# Mutations in a minibinder against UPF0102 protein C4566_03150

The target is UPF0102 protein C4566_03150 from the Parcubacteria group.

Target sequence: MSKKYYQQNLGRYGEELAKKYYESLGYQVIRQNYRTRYGELDLVVQKGQEILVVEVKTRQGKKFGYGEEIVNQEKLNHIIQTYQILALELKLGTYYEIEICVIELDCSKKSIKRFLV

Starting binder sequence: QEERSAEEYVFEMEIFVEVFEDKMNEEDLKELKAIIEKAKGTTDIDEVLEYAGQLFAILDKYLNQ

Structure prediction before any mutation:
């Protein structure tokens, strides 16, 4: 397989790692890969009244890239619009936060970092 | 930026198997471990990527479960 195809799979399995991570913190997964015409939500999780909309980023190598945690304005608007549709469908509360979950795979370790938007 | 080694790919393949290990039937787990052992036997990136393809073909049945 090509390195490009490998990279596509890295993202898919990184999302499953993120799912397991949030479940280990006591969150329930409400939706995964939820799509509308406005965009896609990678992961939506809930614990009590707390709702997180999570964008998952998976990284390889030794570069320390906090700059890749940035969600540009267009992506942020798409997340907001997409969540509004989901919230209406499921009658979810109005309080939620957007979070970036960065999974780093570097040699013999994995690390997970969370960044509130 | 430095090219990734065969060992780095194998490490990631091990992580991907770990993600689904608790849900996986024994036959698939055995086969995935065998694929990883073969991947460890080479330093050729193209060979390791072929083993990764075999691994993903099995793991895909557990994705979104």
């Amino acid at each position: 397989m090509s390195k490009k195809y490998y990279q596509q799979n890295l993202g898919r399995y990184g999302e499953e790692l993120a799912k397991k991570y949030y479940e280990s913190l006591g969150y329930q997964v409400i939706r995964q890969n939820y799509r509308t015409r406005y965009g896609e939500l990678d992961l939506v999780v809930q614990k009590g009244q707390e709702i997180l909309v999570v964008e998952v980023k998976t990284r390889q190598g030794k570069k320390f890239g906090y700059g890749e945690e940035i969600v540009n304005q267009e992506k942020l608007n798409h997340i907001i619009q997409t969540y509004q549709i989901l919230a209406l469908e499921l009658k979810l509360g109005t309080y939620y936060e957007i979070e970036i979950c960065v999974i780093e795979l570097d040699c013999s370790k994995k690390s997970i970092k969370r960044f509130l938007v | 930026q430095e090219e990734r080694s065969a060992e780095e790919y194998v490490f990631e393949m091990e992580i991907f198997v770990e993600v689904f290990e608790d849900k996986m039937n024994e036959e698939d787990l055995k086969e995935l471990k065998a694929i990883i052992e073969k991947a460890k036997g080479t330093t050729d990136i193209d060979e390791v990527l072929e083993y990764a393809g075999q691994l993903f073909a099995i793991l895909d049945k557990y994705l979104n479960q």

All structures and binding effects described here are computed predictions, not measurements.

## Isoleucine 45 to valine

The first variant changes binder isoleucine 45 to valine, and the predicted verdict is neutral. Either side chain, on helix 3, only grazes target Lys3, so removing one carbon at this peripheral position probably matters little. The starting design remains the running best.

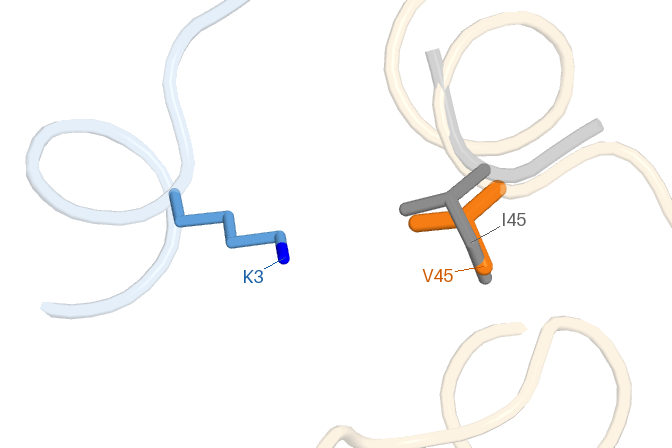
Isoleucine 45 to valine beside target Lys3, with the old side chain gray, the new one orange and the target blue. Dashes in these pictures mark polar contacts in a single prediction; only those that persist from model to model count as bonds in the text.

## Phenylalanine 56 to glutamate

The predicted outcome of phenylalanine 56 to glutamate is a large loss in target engagement. In the running best, this helix 3 ring lies against target Met1, Tyr6, Asn9 and Tyr13. The variant cannot be placed reliably on the target, plausibly because a carboxylate is costly to bury and cannot replace a broad nonpolar face against the tyrosines. The mutation is dropped.

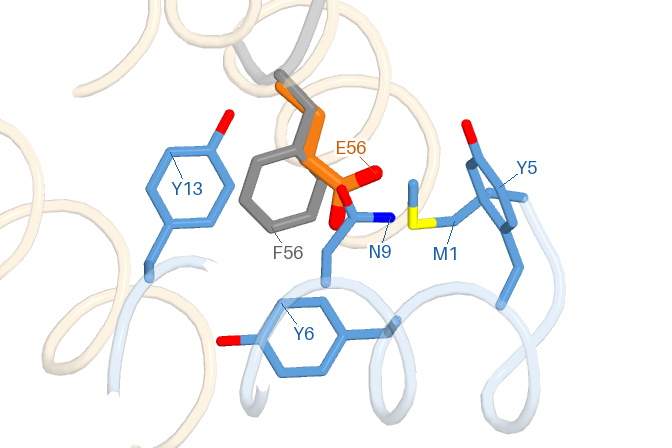
Phenylalanine 56 to glutamate, laid onto the earlier design's pose, with target Met1, Tyr5, Tyr6, Asn9 and Tyr13.

## Glutamate 8 to alanine and lysine 23 to arginine

Our model estimates that glutamate 8 to alanine with lysine 23 to arginine, both in helix 1, boosts binding. Binder Ala8 rests against target Cys107, which the glutamate hardly reached. Binder Lys23 sat near the like-charged target Lys19, whereas the arginine lightly contacts target Glu16. Closer packing or reduced repulsion could explain the gain, which comes despite a lost salt bridge from binder Glu18 to target Lys110. Both mutations are carried forward.

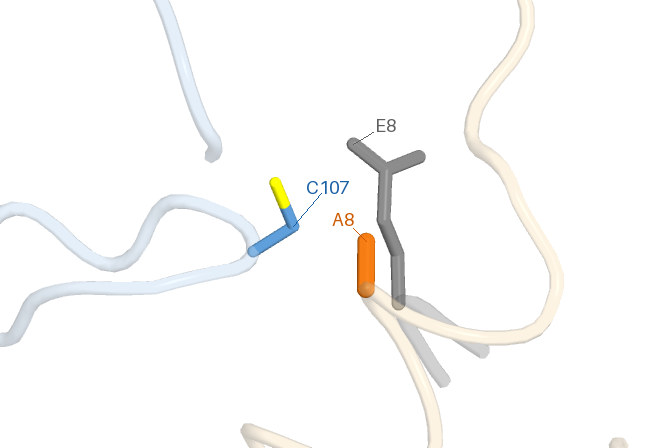
Glutamate 8 to alanine beside target Cys107.

## Leucine 59 to phenylalanine

The leucine 59 to phenylalanine variant is a weaker predicted binder than the running best. Both side chains meet target Tyr13 from helix 3, but binder Asp60 loses its backbone hydrogen bond with that tyrosine, and binder Leu63 loses contact with target Glu16. The bulkier ring may disturb its neighbors without reaching anything new. Leucine stays.

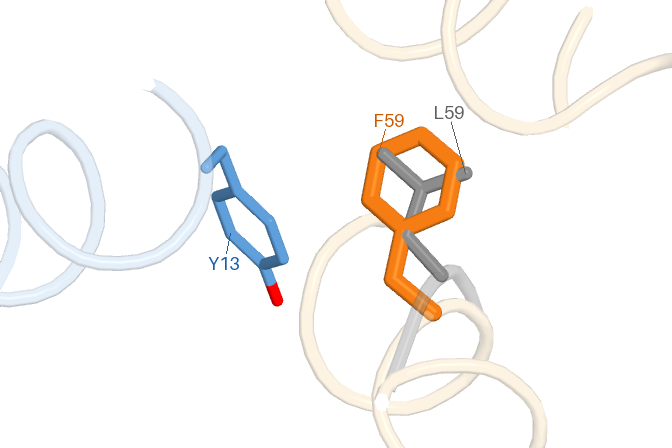
Leucine 59 to phenylalanine beside target Tyr13.

## Glutamate 12 to proline

For the binder carrying glutamate 12 to proline, predicted association is strongly favored over the running best. The helix 1 glutamate hydrogen-bonded to target Tyr6 and Gln60 and touched Leu105, while proline nestles against target Leu10 and Leu105. Binder Ala8 and Tyr9 now form backbone hydrogen bonds with target Gln60 and Tyr6, respectively, and binder Phe11 reaches target Leu105. A compact nonpolar ring appears to suit the leucines while letting its neighbors satisfy the polar groups. This variant becomes the running best.

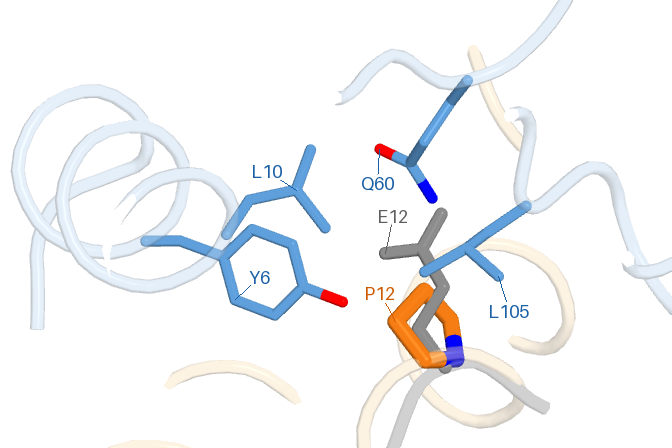
Glutamate 12 to proline among target Tyr6, Leu10, Gln60 and Leu105.

## Proline 12 to glutamate and leucine 63 to methionine

This variant pairs proline 12 to glutamate with leucine 63 to methionine, and the computed verdict is a loss. Binder Glu12 regains its hydrogen bonds but gives up target Leu10, and the neighboring contacts that arrived with proline disappear. Near the binder's C terminus, Met63 keeps target Tyr13 and Glu16 and adds Arg12. The previous variant points to the reversal as the likely cause. Neither mutation is kept.

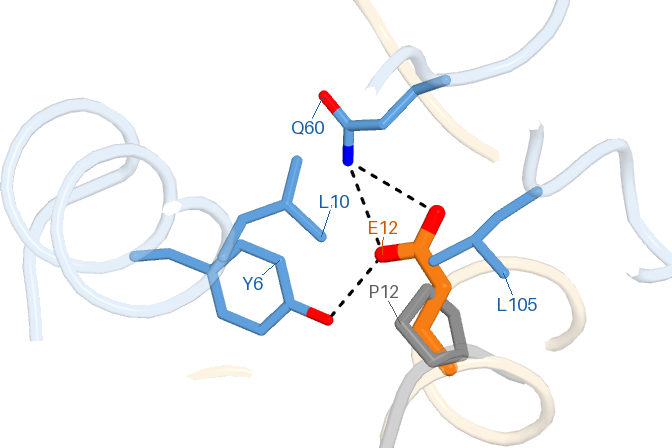
Proline 12 to glutamate among target Tyr6, Leu10, Gln60 and Leu105.

## Phenylalanine 11 to glutamine and leucine 59 to tryptophan

The modelled outcome of phenylalanine 11 to glutamine with leucine 59 to tryptophan is a large loss in engagement. Binder Phe11, on helix 1, spreads across target Leu105 and Cys107 through Lys110, of which glutamine retains only Cys107. Binder Trp59 makes no lasting contact, leaving target Tyr13 without the leucine's packing. Both helices give up nonpolar contact, so either mutation could be responsible, and both are dropped.

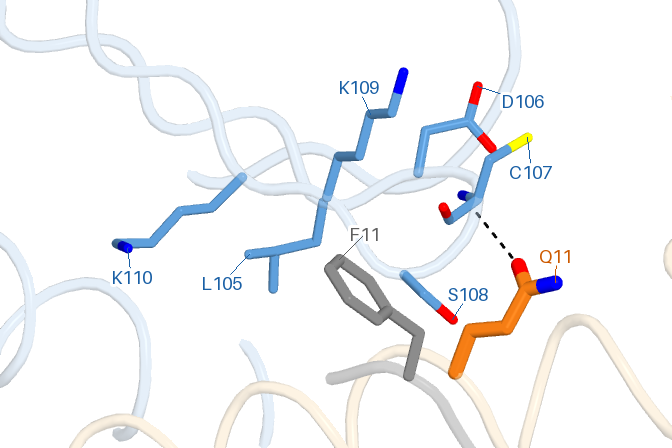
Phenylalanine 11 to glutamine beside target Leu105 through Lys110.

## Glutamate 7 to proline

Our model estimates that glutamate 7 to proline sharply diminishes binding. Binder Glu7, early in helix 1, has no persistent target contact, and the variant yields no dependable complex, so contacts do not explain the result. Proline restricts the backbone and might alter the start of the helix in this particular sequence. The running best is unchanged.

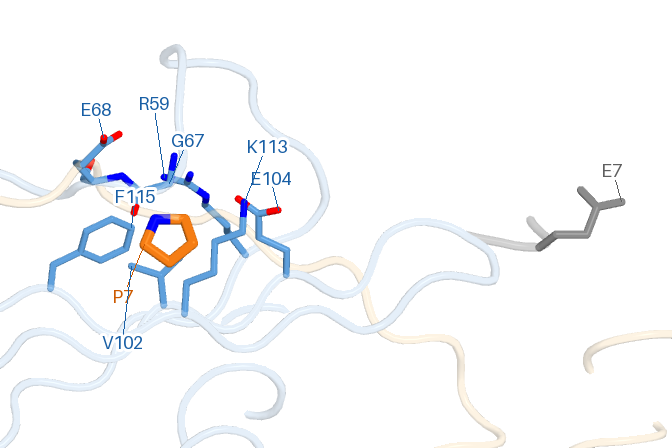
Glutamate 7 to proline, laid onto the earlier design's pose, with target residues including Arg59, Glu68, Glu104 and Phe115.

## Glutamate 3 to arginine and phenylalanine 16 to glutamine

The variant with glutamate 3 to arginine and phenylalanine 16 to glutamine is predicted to bind far more weakly than the running best. Neither residue at binder loop position 3 holds a target contact. Binder Phe16, on helix 1, lies among target Leu10, Tyr13 and Leu105, whereas glutamine reaches only the tyrosine. A polar amide probably suits this hydrophobic patch poorly, although it is not tested alone. Both mutations are discarded.

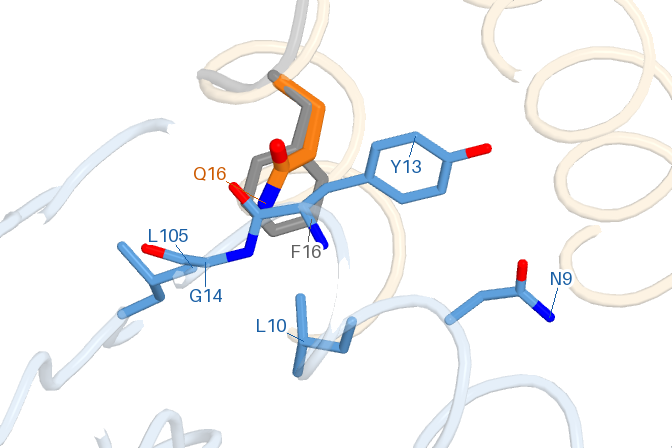
Phenylalanine 16 to glutamine with target Asn9, Leu10, Tyr13, Gly14 and Leu105.

## Phenylalanine 11 to tyrosine and isoleucine 15 to arginine

For the binder carrying phenylalanine 11 to tyrosine and isoleucine 15 to arginine, computed association is on par with the running best. Binder Tyr11 preserves the ring's contacts, adds target Asp106 and hydrogen-bonds to the backbone of target Lys109 and Lys110. One turn along, binder Arg15 keeps target Leu105 and Lys110 but loses Leu17. The effects may cancel, or both may be small. Neither mutation is adopted.

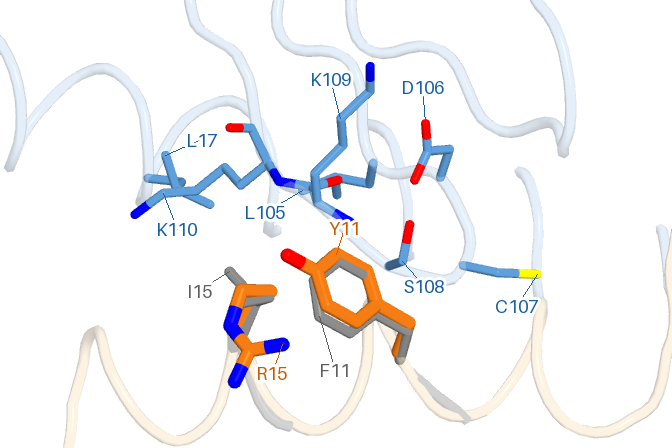
Phenylalanine 11 to tyrosine and isoleucine 15 to arginine with target Leu17 and Leu105 through Lys110.

## Isoleucine 45 to tryptophan and alanine 52 to valine

This variant combines isoleucine 45 to tryptophan with alanine 52 to valine, and the predicted verdict is a large loss. Binder position 45 still only skims target Lys3. Binder Val52, on helix 3, keeps the alanine's contact with target Tyr6 and adds Met1, but binder Arg4, Tyr9 and Phe11 each lose an interaction. Added bulk at either site may shift how the binder sits. Both mutations are dropped.

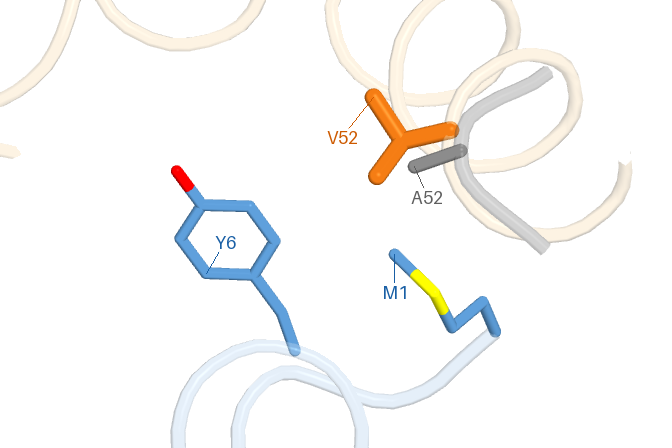
Alanine 52 to valine beside target Met1 and Tyr6.

## Proline 12 to glutamate, isoleucine 15 to valine and glutamate 50 to aspartate

The expected outcome of proline 12 to glutamate, isoleucine 15 to valine and glutamate 50 to aspartate is a loss in engagement. Removing proline again costs the contact with target Leu10 and the backbone hydrogen bonds of binder Ala8 and Tyr9, which probably contributes. Binder Val15 keeps target Leu105 but no longer reaches Leu17 or Lys110, while binder Asp50 preserves the hydrogen bond to the backbone of target Met1. The running best stands.

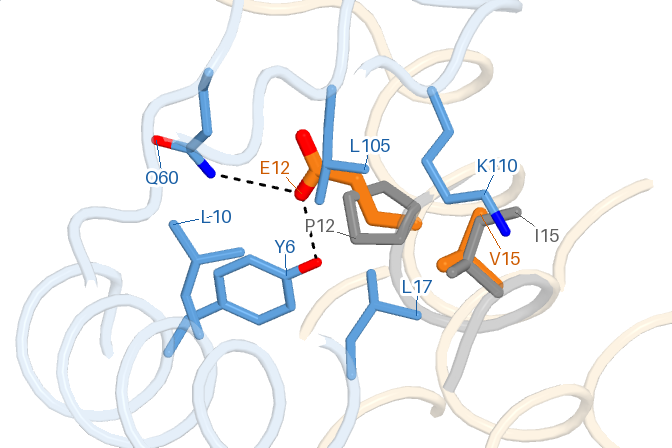
Proline 12 to glutamate and isoleucine 15 to valine with target Tyr6, Leu10, Leu17, Gln60, Leu105 and Lys110.

## Alanine 8 to phenylalanine, glutamate 50 to tyrosine and leucine 59 to valine

Our model estimates that alanine 8 to phenylalanine, glutamate 50 to tyrosine and leucine 59 to valine together greatly diminish binding. Binder Phe8 adds packing against target Gln60 and Cys107, but binder Phe11 and Ile15 lose target Leu105. On binder helix 3, Tyr50 forfeits the hydrogen bond to target Met1, while the shorter Val59 still meets target Tyr13. The new packing apparently fails to offset these losses, though no single mutation can be blamed. None is kept.

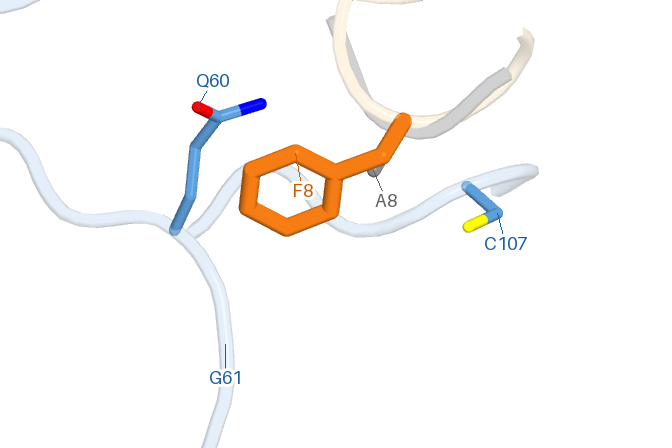
Alanine 8 to phenylalanine beside target Gln60, Gly61 and Cys107.

## Glutamate 18 to leucine, glutamate 50 to arginine and aspartate 60 to arginine

The variant with glutamate 18 to leucine, glutamate 50 to arginine and aspartate 60 to arginine is a far weaker predicted binder than the running best. Its placement is uncertain, so only the old contacts offer clues. Binder Glu18 brushed target Lys20, binder Glu50 hydrogen-bonded to target Met1, and binder Asp60 formed a salt bridge with target Arg12 and hydrogen bonds with Tyr13. Arginine at position 60 could turn that attraction into repulsion, but its share is not isolated. All are discarded.

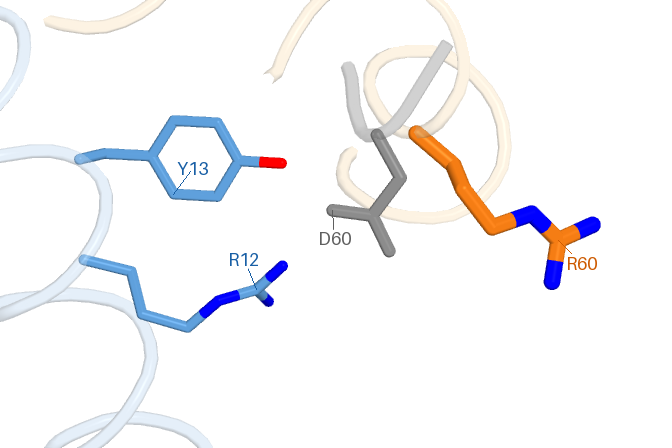
Aspartate 60 to arginine, laid onto the earlier design's pose, with target Arg12 and Tyr13.

## Proline 12 to methionine

For the binder carrying proline 12 to methionine, predicted association is strongly disfavored relative to the running best. Proline fits against target Leu10 and Leu105, whereas methionine gives no trustworthy bound structure. Since both glutamate and methionine fare worse, the site seems to reward proline's compact shape or backbone constraint rather than hydrophobicity alone. Proline stays.

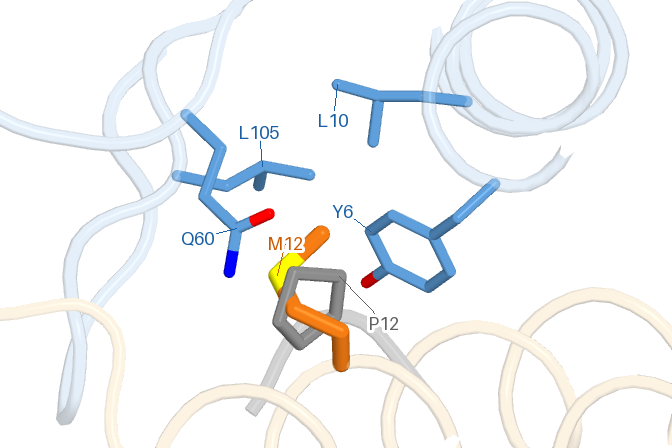
Proline 12 to methionine with target Tyr6, Leu10, Gln60 and Leu105.

## Arginine 4 to leucine, serine 5 to proline and phenylalanine 20 to methionine

This variant joins arginine 4 to leucine, serine 5 to proline and phenylalanine 20 to methionine, and the computed verdict is a gain. In the binder's opening loop, Leu4 still leans on target Gln60 without the arginine's hydrogen bond, and Pro5 grazes target Cys107 where serine had no stable contact. Binder Met20, on helix 1, meets target Tyr13 and Glu16 as the ring did.

Binder Arg23 gains a salt bridge with target Glu16, though it also nears the like-charged Lys19. That bridge or a stiffer loop might help, but the contacts single out no cause. All three mutations enter the running best.

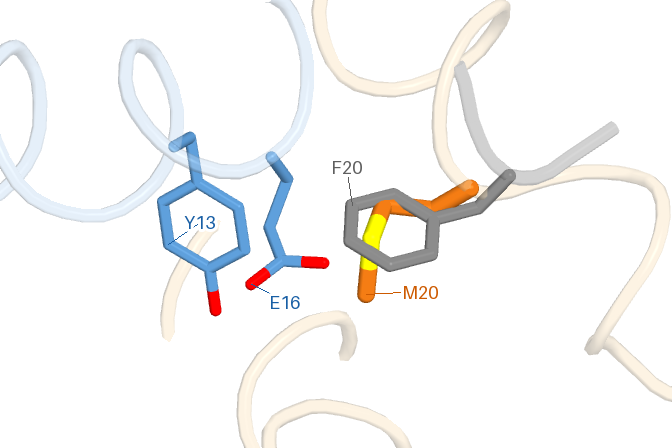
Phenylalanine 20 to methionine beside target Tyr13 and Glu16.

## Glutamate 7 to proline after the loop mutations

The predicted outcome of glutamate 7 to proline in this background is essentially no change in engagement. Both residues make only glancing contact with target Cys107. The same mutation was severely unfavorable earlier, so its effect seems to depend on context, perhaps the nearby binder Leu4 and Pro5. It is not adopted.

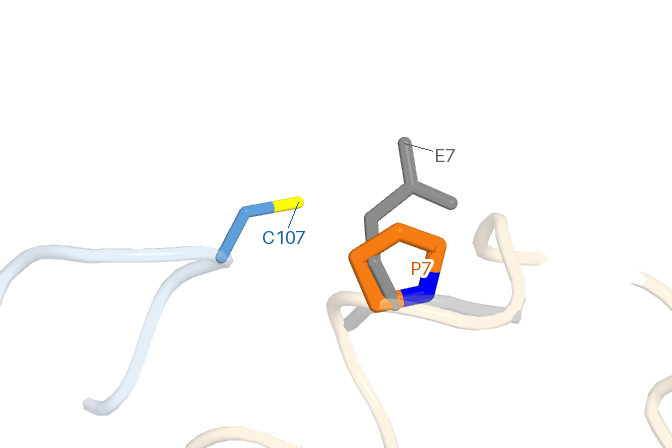
Glutamate 7 to proline beside target Cys107.

## Glutamate 7 to proline and threonine 43 to aspartate

Our model estimates that glutamate 7 to proline with threonine 43 to aspartate leaves binding about the same. Binder Pro7 again just skims target Cys107, and binder loop position 43 holds no target contact as either residue, consistent with a neutral result. Neither mutation is carried forward.

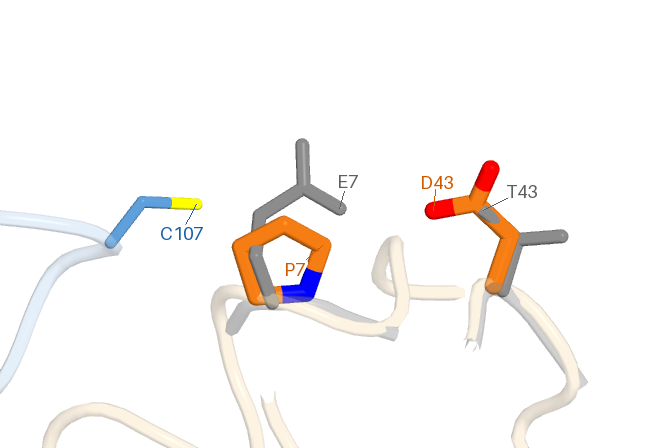
Glutamate 7 to proline and threonine 43 to aspartate, with target Cys107.

## Final design

The best design overall carries arginine 4 to leucine, serine 5 to proline, glutamate 8 to alanine, glutamate 12 to proline, phenylalanine 20 to methionine and lysine 23 to arginine. It is predicted to bind far better than the starting design, and its interface is modelled with confidence.

Final binder sequence: QEELPAEAYVFPMEIFVEVMEDRMNEEDLKELKAIIEKAKGTTDIDEVLEYAGQLFAILDKYLNQ

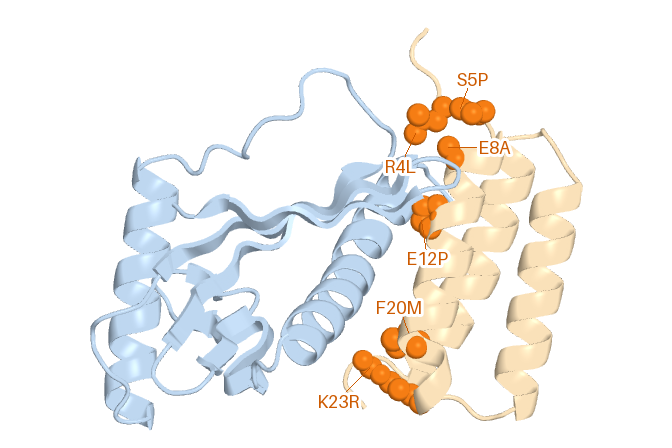
The final complex, with the target pale blue, the binder pale orange and side chains that differ from the start as orange spheres.

## What the predictions favor against this target

On binder helix 1, the predictions most clearly favor proline at position 12, against target Leu10 and Leu105. Combined mutations also suggest keeping aromatic rings at position 11, along target Leu105 to Lys110, and at position 16, among target Leu10, Tyr13 and Leu105. Binder Leu4, Pro5, Ala8, Met20 and Arg23 belong to favorable combinations, but their individual value is unresolved.

On binder helix 3, the predictions favor phenylalanine at position 56, against target Tyr6 and Tyr13, and leucine at position 59, beside target Tyr13. Less directly, they support a small residue at position 52 and acidic residues at positions 50 and 60, facing the backbone of target Met1 and the charge of target Arg12.

The predictions disfavor long side chains at binder position 12, a carboxylate at 56 and a larger ring at 59. Glutamine at 11 or 16, added bulk at 8 or 52, and arginine at 50 or 60 appear only in strongly unfavorable combinations and warrant caution. Proline at binder position 7 offers no predicted benefit and can be costly, depending on the surrounding sequence.